User: What is the target, and where does the binder sit?

Model: It is cell division protein FtsJ from Cohnella, possibly just one domain. An antibody Fv covers a site of helices and loops rich in arginine and lysine. All structures and binding changes here are predicted, not measured.

User: Here is the target: MKNLFLDDKRVAPDGYVLVKSVRQCIEYLERNAVARLSLDYNLGKNKPKGYRVALYMVRRKKFPPHITIHSNSPRGRMKMYRLLARHKPKGVSLEIRPLPTPLK

And the starting Fv: VH: QVQLQESGPGLVKPSETLSLTCTVSGGSFSGAELSWIRQPPGKGLEWIGYIYSDGISNYNPSLRSRVTISVDTSKNQFSLKLSSVTAADTAVYYCARYQESRRKDGSIDYIWGQGTMVTVSS VL: DIQMTQSPSSLSASVGDRVTITCQASQDIDIIVNWYQQKPGKAPKLLIYDDDSSATGVPSRFSGSGSGTDFTFTISSLQPEDIATYYCQQSLVGSDTFGLGTKVDIK

Predicted complex (target, then binder):
Amino acid sequence: MKNLFLDDKRVAPDGYVLVKSVRQCIEYLERNAVARLSLDYNLGKNKPKGYRVALYMVRRKKFPPHITIHSNSPRGRMKMYRLLARHKPKGVSLEIRPLPTPLK
Amino acid sequence: QVQLQESGPGLVKPSETLSLTCTVSGGSFSGAELSWIRQPPGKGLEWIGYIYSDGISNYNPSLRSRVTISVDTSKNQFSLKLSSVTAADTAVYYCARYQESRRKDGSIDYIWGQGTMVTVSS
Amino acid sequence: DIQMTQSPSSLSASVGDRVTITCQASQDIDIIVNWYQQKPGKAPKLLIYDDDSSATGVPSRFSGSGSGTDFTFTISSLQPEDIATYYCQQSLVGSDTFGLGTKVDIK
Repeated sequence: MKNLFLDDKRVAPDGYVLVKSVRQCIEYLERNAVARLSLDYNLGKNKPKGYRVALYMVRRKKFPPHITIHSNSPRGRMKMYRLLARHKPKGVSLEIRPLPTPLK
Repeated sequence: QVQLQESGPGLVKPSETLSLTCTVSGGSFSGAELSWIRQPPGKGLEWIGYIYSDGISNYNPSLRSRVTISVDTSKNQFSLKLSSVTAADTAVYYCARYQESRRKDGSIDYIWGQGTMVTVSS
Repeated sequence: DIQMTQSPSSLSASVGDRVTITCQASQDIDIIVNWYQQKPGKAPKLLIYDDDSSATGVPSRFSGSGSGTDFTFTISSLQPEDIATYYCQQSLVGSDTFGLGTKVDIK
């Protein structure tokens, strides 16, 4: 199983695969078993927000066992957190983390 | 270059089942959300439901008891059945496909068919 | 289930005017809002998605904003080709509800 980090600017933590867009994230989730998923909200001007990945998981009823929200957008991370907390299965862990490692 | 085309009978008798097919060309069903929307003449848009290629679906609560959406990935088609129709079901029916664009800019593709008019009349 | 109250239902404005359309969700349950333009006899066209992101090829005069229950769509300088009906749509699990629409005309 893999660990997946969605961020358009930051370096992924050690042991994480970096994806930079909603499309890349969803394609990876479709093709791979993911143990840990860490989500950002803002992914660039006029890009789909990380919220779209959270919505995709809820609508597909398919979740990684461990989900982290690492966004520095207070409103965006709470929006994703509340959506996932409301709809996730009991066995799925969900947390908000401090900002990840600095940009490359 | 994804294209969608609705097909099916334009006239359906009351109490019968409305049945439509949407044919998708130029795009994969993997990861795509496939939707049906309708618009009665002179009125607004009403979402009917969506389906994914693995069969996961959801329906508008007001229609849920009468609606079935299904997908046939081998034919690149998804379909709508609406049972027990009345004149209130007369509308233009649209199919739509949502998926994030493969363009470098990373925007989304939300592509609609042209729509097909279905009249419910004796 | 969530309702979207869109206002106004119609408006008439001059070329160059700023036009504002609003949608209010019945509950704050973390929806995202999209905005569509529909011209007579045509399918709706997505203009704004995820509250404030422009779709590909959409002129910069179109914008969206909002959060919680209150969402706004703006045409900064109305053009003759913008005569249409505009719809908001919320997206959430098990629901993709549209507003009732706003018909925009030129004076």

Model: Numbering is sequential along each chain. Binder residues are marked heavy or light; the others are the target's.

User: Heavy Tyr52 rests on Arg60, heavy Ile108 on Pro48, and light Asp28 has no steady partner. Would heavy Y52H and I108V with light D28E outcompete the starting design?

Model: Plausibly not; they look evenly matched in the predictions. Each position behaves as before, suggesting these similar side chains are tolerated. The start remains the running best.

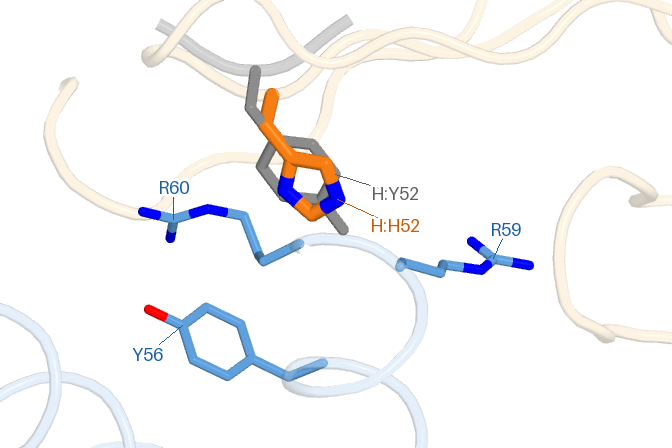
Heavy Y52H near Arg59 and Arg60, with the old side chain gray, the new orange and target residues blue. Only one of the repeated predictions is pictured each time, with dashes for its possible hydrogen bonds; the description keeps to bonds found in a majority of the models.

User: Heavy Asp105's backbone bonds to Lys47; light Tyr49 bonds to Asn46's backbone and lies against Lys47 and Pro48. Do heavy Y52K and D105N with light Y49W make the binder less sticky?

Model: Yes, far less sticky by prediction. No reliable pose emerges, so contacts cannot explain why.

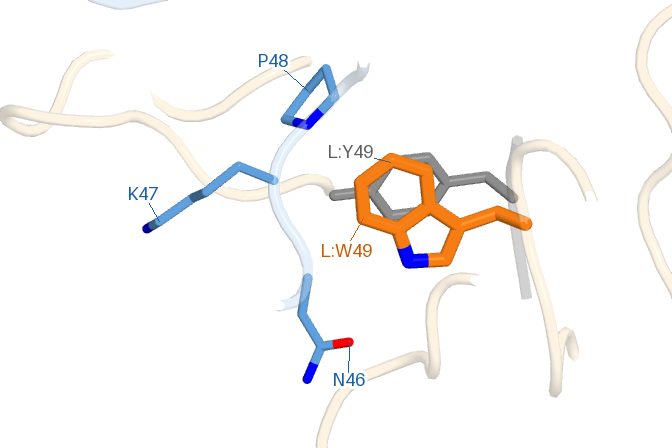
Light Y49W beside Asn46, Lys47 and Pro48.

User: Light Asp30 pairs with Arg82 and Arg86, light Ser53 hydrogen-bonds to Lys47 and Lys49, and light Ser54's backbone to Asn46. Could light D30W, S53H and S54N boost binding?

Model: No, predicted binding drops sharply. The placement is uncertain, though larger side chains might crowd these polar contacts.

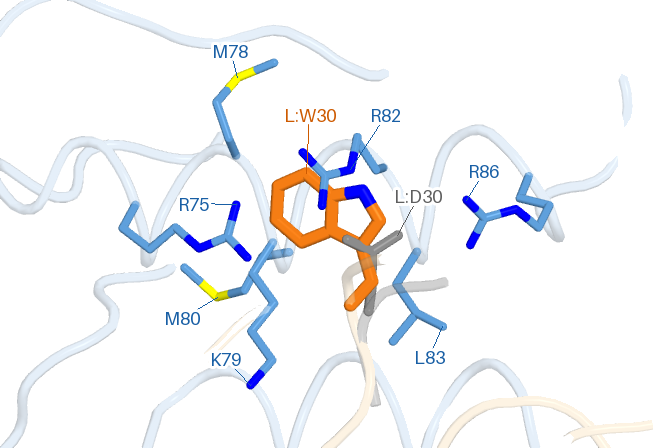
Light D30W overlaid on the earlier pose, near Lys79, Arg82 and Arg86.

User: In CDR-H3, heavy Glu100 touches Val22, Arg23 and Pro48, while heavy Gly106 grazes Lys47 and Pro48. What is the expected affinity change for heavy E100Y and G106E?

Model: A large predicted increase, making this the running best. Heavy Tyr100 adds Ile26 to those neighbours, and heavy Glu106 bonds to Ser21 and salt-bridges Arg23. The ring probably suits the nonpolar patch and the acid the nearby charge, though their shares are inseparable.

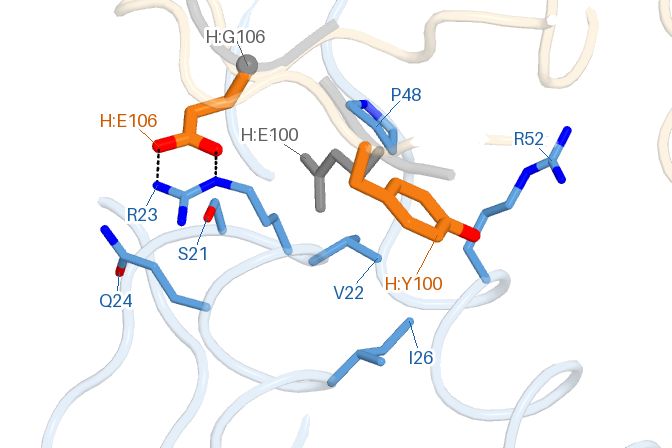
Heavy E100Y and G106E among Ser21, Val22, Arg23, Ile26 and Pro48.

User: Heavy Gly31 skims Glu30 and Tyr56, heavy Tyr98 skims Arg52, and light Ser54 holds Asn46. Would heavy G31L and Y98L with light S54L outcompete the running best?

Model: Yes, it is predicted to, and all three carry forward. Heavy Leu31 settles on Ile26, Glu27 and Glu30, light Leu54 adds packing on Asn46, and heavy Leu98 stays marginal. Burying more surface may explain it.

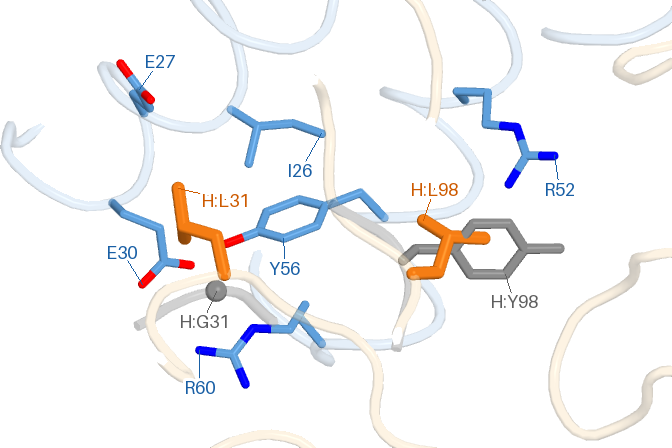
Heavy G31L and Y98L near Ile26, Glu27, Glu30 and Arg52.

User: With heavy L31G and light Y49K, replacing that leucine and the tyrosine on Pro48, is the binder less sticky?

Model: Yes, much less in the model. Glycine gives up the helix packing, and lysine keeps the Asn46 bond but leaves Lys47 and Pro48. Both losses plausibly matter.

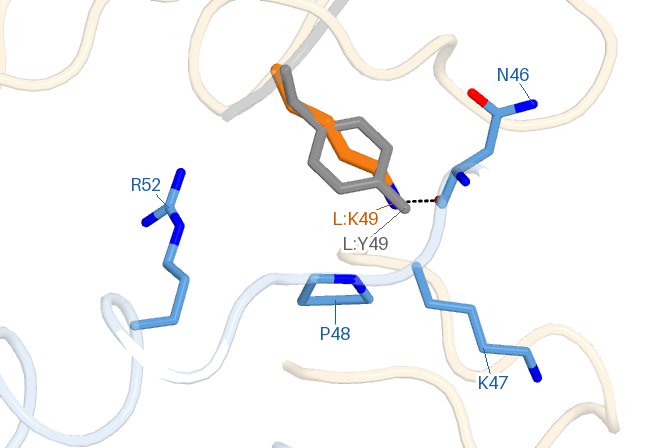
Light Y49K beside Asn46, Lys47 and Pro48.

User: Heavy Ser101's backbone bonds to Arg23; heavy Arg102 leans on Arg23 and pairs with Glu27. Could heavy S101T and R102P boost binding?

Model: No, predicted binding falls. Proline still touches Arg23, but the backbone bond and salt bridge vanish, perhaps because it constrains the loop.

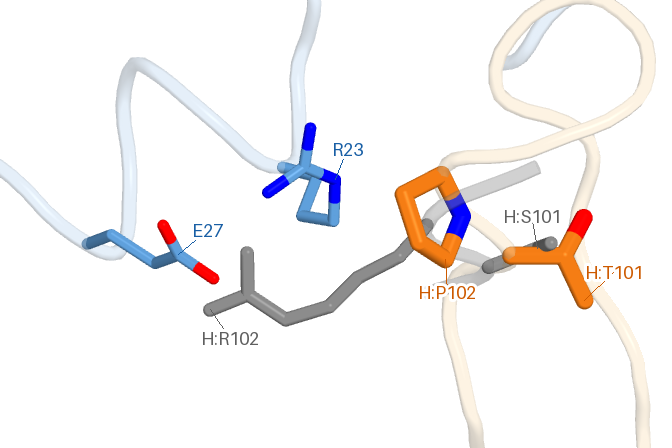
Heavy S101T and R102P near Arg23 and Glu27.

User: What affinity change is expected from heavy S101D and light Y49R, again replacing the Arg23 and Pro48 partners?

Model: A large predicted decrease. The aspartate hardly reaches Arg23, and the arginine finds no steady partner. Positive charge probably fits poorly beside Lys47.

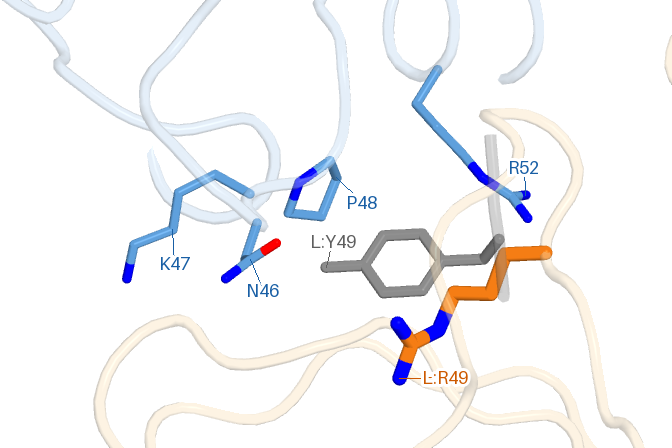
Light Y49R near Asn46, Lys47, Pro48 and Arg52.

User: Heavy Ile56 packs on Arg60, and heavy Tyr100 now spans Val22, Arg23, Ile26, Pro48 and Arg52. Would heavy I56N and Y100L beat the running best?

Model: No, it is predicted to lose. Asparagine only brushes Arg60, and leucine misses Ile26 and Arg52, so thinner packing is the likely cost.

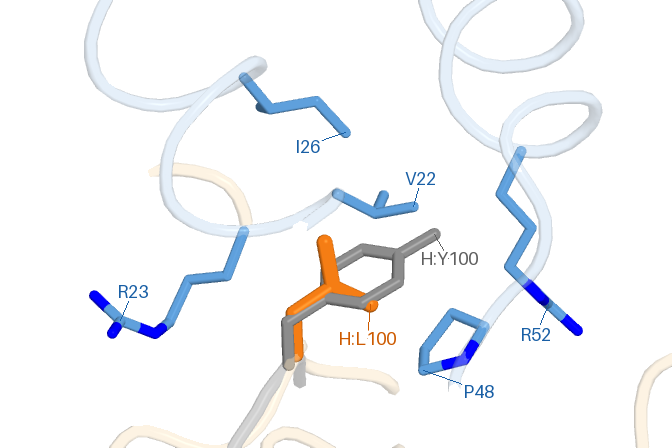
Heavy Y100L among Val22, Arg23, Ile26, Pro48 and Arg52.

User: Heavy Tyr50 lies against Arg59; light Asp50 bonds to Lys49's backbone and salt-bridges Arg52. Do heavy Y50D and light D50Q reduce stickiness?

Model: Yes, greatly, as modelled. Heavy Asp50 pairs with Arg59, but light Gln50 offers Arg52 only a hydrogen bond. The new ion pair apparently cannot repay the lost ring and bridge.

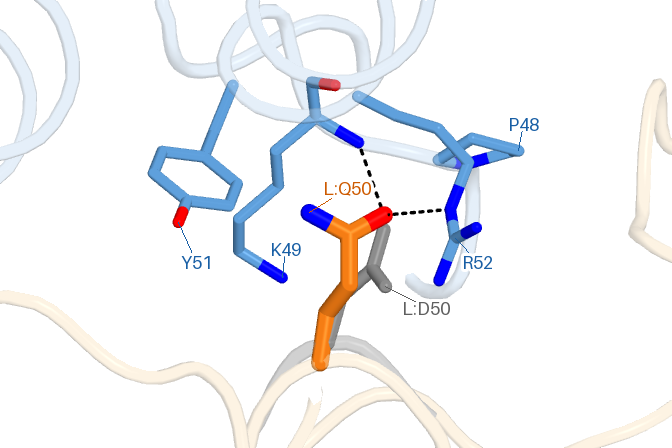
Light D50Q near Lys49 and Arg52.

User: Heavy Ser107 grazes Pro48, and light Ser91 grazes Tyr51, Leu55 and Arg59. Could heavy S107R with light S91D and D50W, replacing Arg52's partner, boost binding?

Model: No, computed binding falls steeply. Light Asp91 pairs with Arg59, the arginine finds no partner, and tryptophan lies on Arg52 and Leu55. Packing seems a poor replacement for charge there.

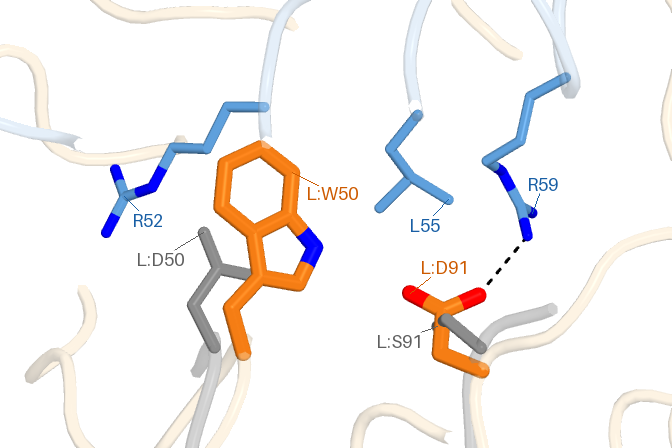
Light D50W and S91D near Arg52, Leu55 and Arg59, with the old binder overlaid on the new pose.

User: Heavy Tyr52 rests on Arg60, while light Asp30 now touches Lys79 and pairs with Arg82. What is expected from heavy Y52R and light D30G?

Model: A large decrease in predicted affinity, with a shifted pose. The arginine reaches Glu30 but sits near Arg60's like charge, and glycine scarcely touches anything. Repulsion and lost packing may both contribute.

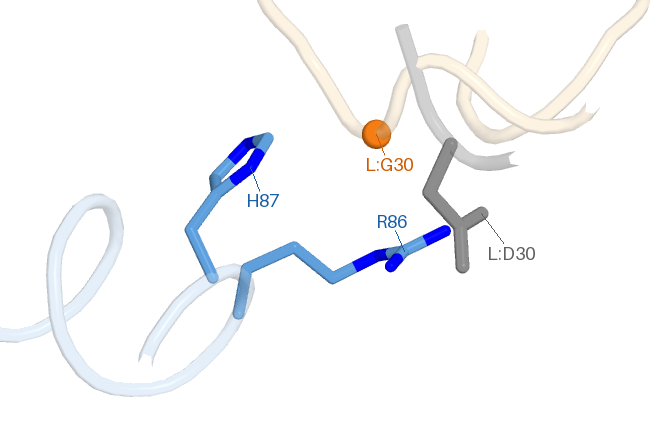
Light D30G near Arg86 and His87, with the old binder overlaid on the new pose.

User: Heavy Ser57 and light Gly94 lack steady contacts; heavy Arg102 pairs with Glu27. Would heavy S57A and R102N with light G94Y outcompete the running best?

Model: Plausibly not; the predictions are about even. Asparagine keeps the Arg23 packing, and tyrosine just brushes Val58, Lys61 and His87. Relieving repulsion from Arg23 may offset losing the Glu27 bridge.

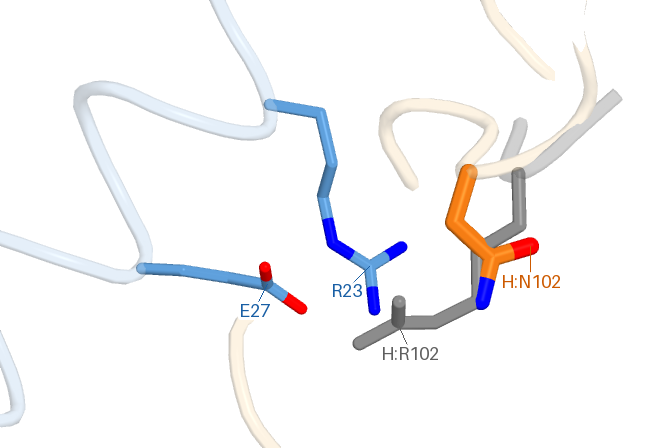
Heavy R102N near Arg23 and Glu27.

User: Light Leu92's backbone bonds to Arg59. With light L92H, plus heavy R102T and light D50M at the Glu27 and Arg52 bridges, is the binder less sticky?

Model: Yes, far less by prediction. Histidine bonds to His87, methionine touches Tyr51 and Arg52, and threonine barely engages. The pose shifts and heavy Tyr100 loses much of its patch, possibly because both bridges are gone.

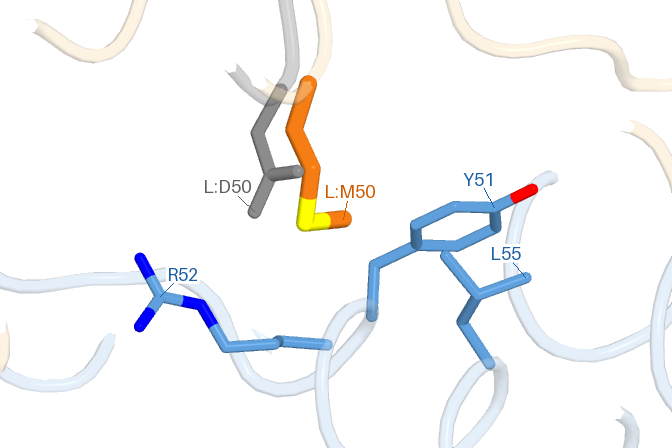
Light D50M near Tyr51, Arg52 and Leu55, with the old binder overlaid on the new pose.

User: Light Asp52 pairs with Lys49. Could light D52S and D50N, with heavy Y52W at Arg60, boost binding?

Model: No, modelled binding declines. Tryptophan adds contacts with Tyr56 and Arg59, but the Lys49 and Arg52 salt bridges disappear, probably outweighing that gain.

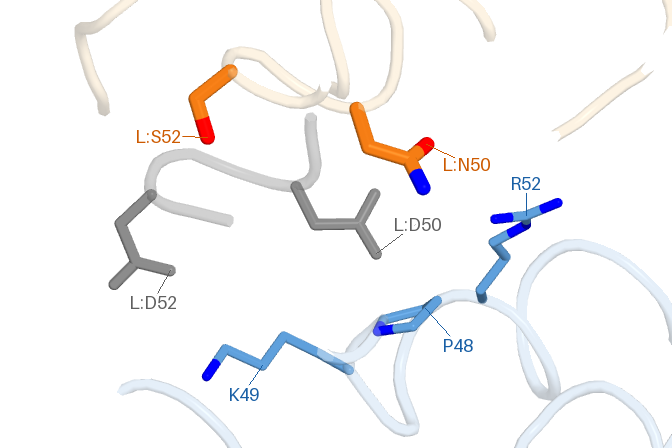
Light D50N and D52S near Lys49 and Arg52.

User: Light Ile31's backbone bonds to Lys79. What is expected from light I31N and S91H, the latter near Arg59, with heavy Y100F in the Val22 patch?

Model: A predicted decrease in affinity. Histidine bonds to Arg59, but asparagine loses Lys79, and phenylalanine misses Pro48 and Arg52. The tyrosine hydroxyl may help seat the ring.

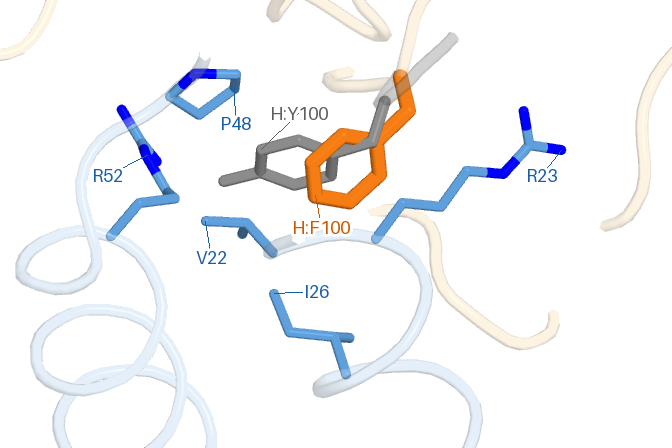
Heavy Y100F with Val22, Arg23, Ile26, Pro48 and Arg52.

User: Light Asp30 pairs with Arg82, light Val93 touches Val58 and His87, and light Gly94 is unengaged. Would light D30P, V93A and G94Y outcompete the running best?

Model: Yes, it is predicted to, becoming the running best. Proline nestles against Tyr51, Arg82 and Leu83, while light Asp28 takes over the Arg82 bridge. Alanine's backbone bonds to Arg59, and tyrosine covers Val58, Arg59 and His87. The smaller alanine may make room for a ring that previously only brushed the surface.

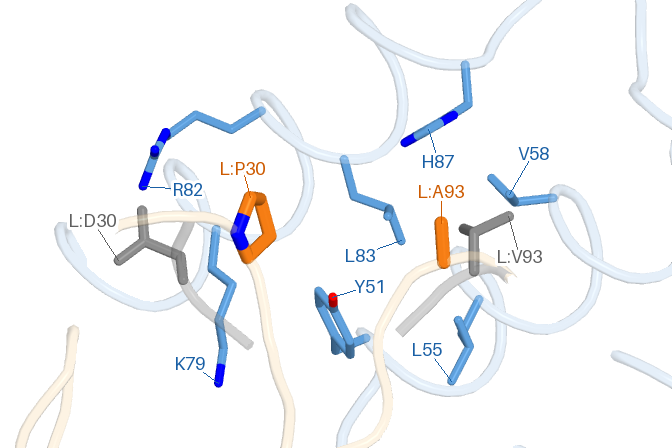
Light D30P and V93A near Tyr51, Val58, Arg82, Leu83 and His87.

User: Light Asp51 pairs with Lys79, and light Ser53 bonds to Lys47 and Lys49. Do light D51S and S53G reduce stickiness?

Model: Yes, drastically in the prediction. No dependable pose results, so blaming those lost polar contacts is conjecture.

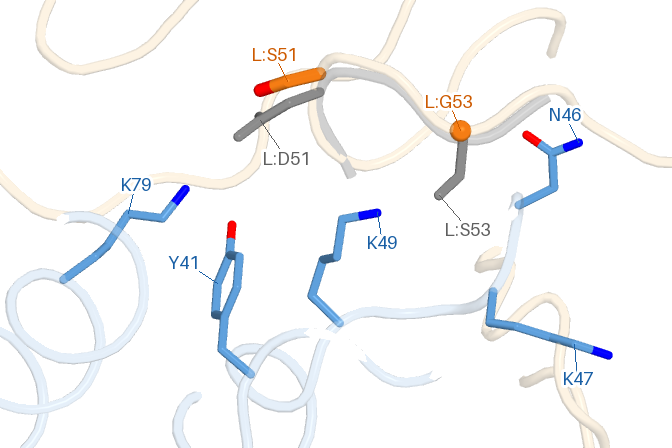
Light D51S and S53G overlaid on the earlier pose, near Lys47, Lys49 and Lys79.

User: Which design is best overall?

Model: The one carrying heavy G31L, Y98L, E100Y and G106E with light D30P, S54L, V93A and G94Y. It has a confidently modelled interface and is predicted to bind far better than the start.

Its sequence is: VH: QVQLQESGPGLVKPSETLSLTCTVSGGSFSLAELSWIRQPPGKGLEWIGYIYSDGISNYNPSLRSRVTISVDTSKNQFSLKLSSVTAADTAVYYCARLQYSRRKDESIDYIWGQGTMVTVSS VL: DIQMTQSPSSLSASVGDRVTITCQASQDIPIIVNWYQQKPGKAPKLLIYDDDSLATGVPSRFSGSGSGTDFTFTISSLQPEDIATYYCQQSLAYSDTFGLGTKVDIK

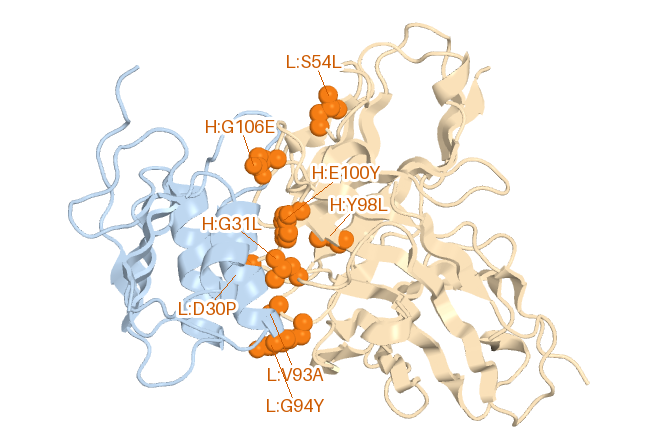
The final complex, target pale blue and binder pale orange, with changed side chains as orange spheres.

User: What does this target want from a binder?

Model: The predictions favor acids facing its basic residues: light Asp50 at Arg52, light Asp51 at Lys79, light Asp52 at Lys49 and heavy Glu106 at Arg23. Heavy Glu33 and light Asp96 also pair with Arg59, and heavy Asp54 with Arg60, though these go untested.

Between the charges, they favor close packing: heavy Tyr100 on the Val22 patch, heavy Leu31 on Ile26, light Tyr49 on Pro48, light Pro30 on Leu83 and light Tyr94 on Val58. Small, polar light Ser53 suits the Lys47 loop.

They disfavor neutralizing light Asp50, replacing light Tyr49, trimming heavy Tyr100, or putting lysine or arginine at heavy position 52. Because substitutions come in groups, each single-position preference remains an inference.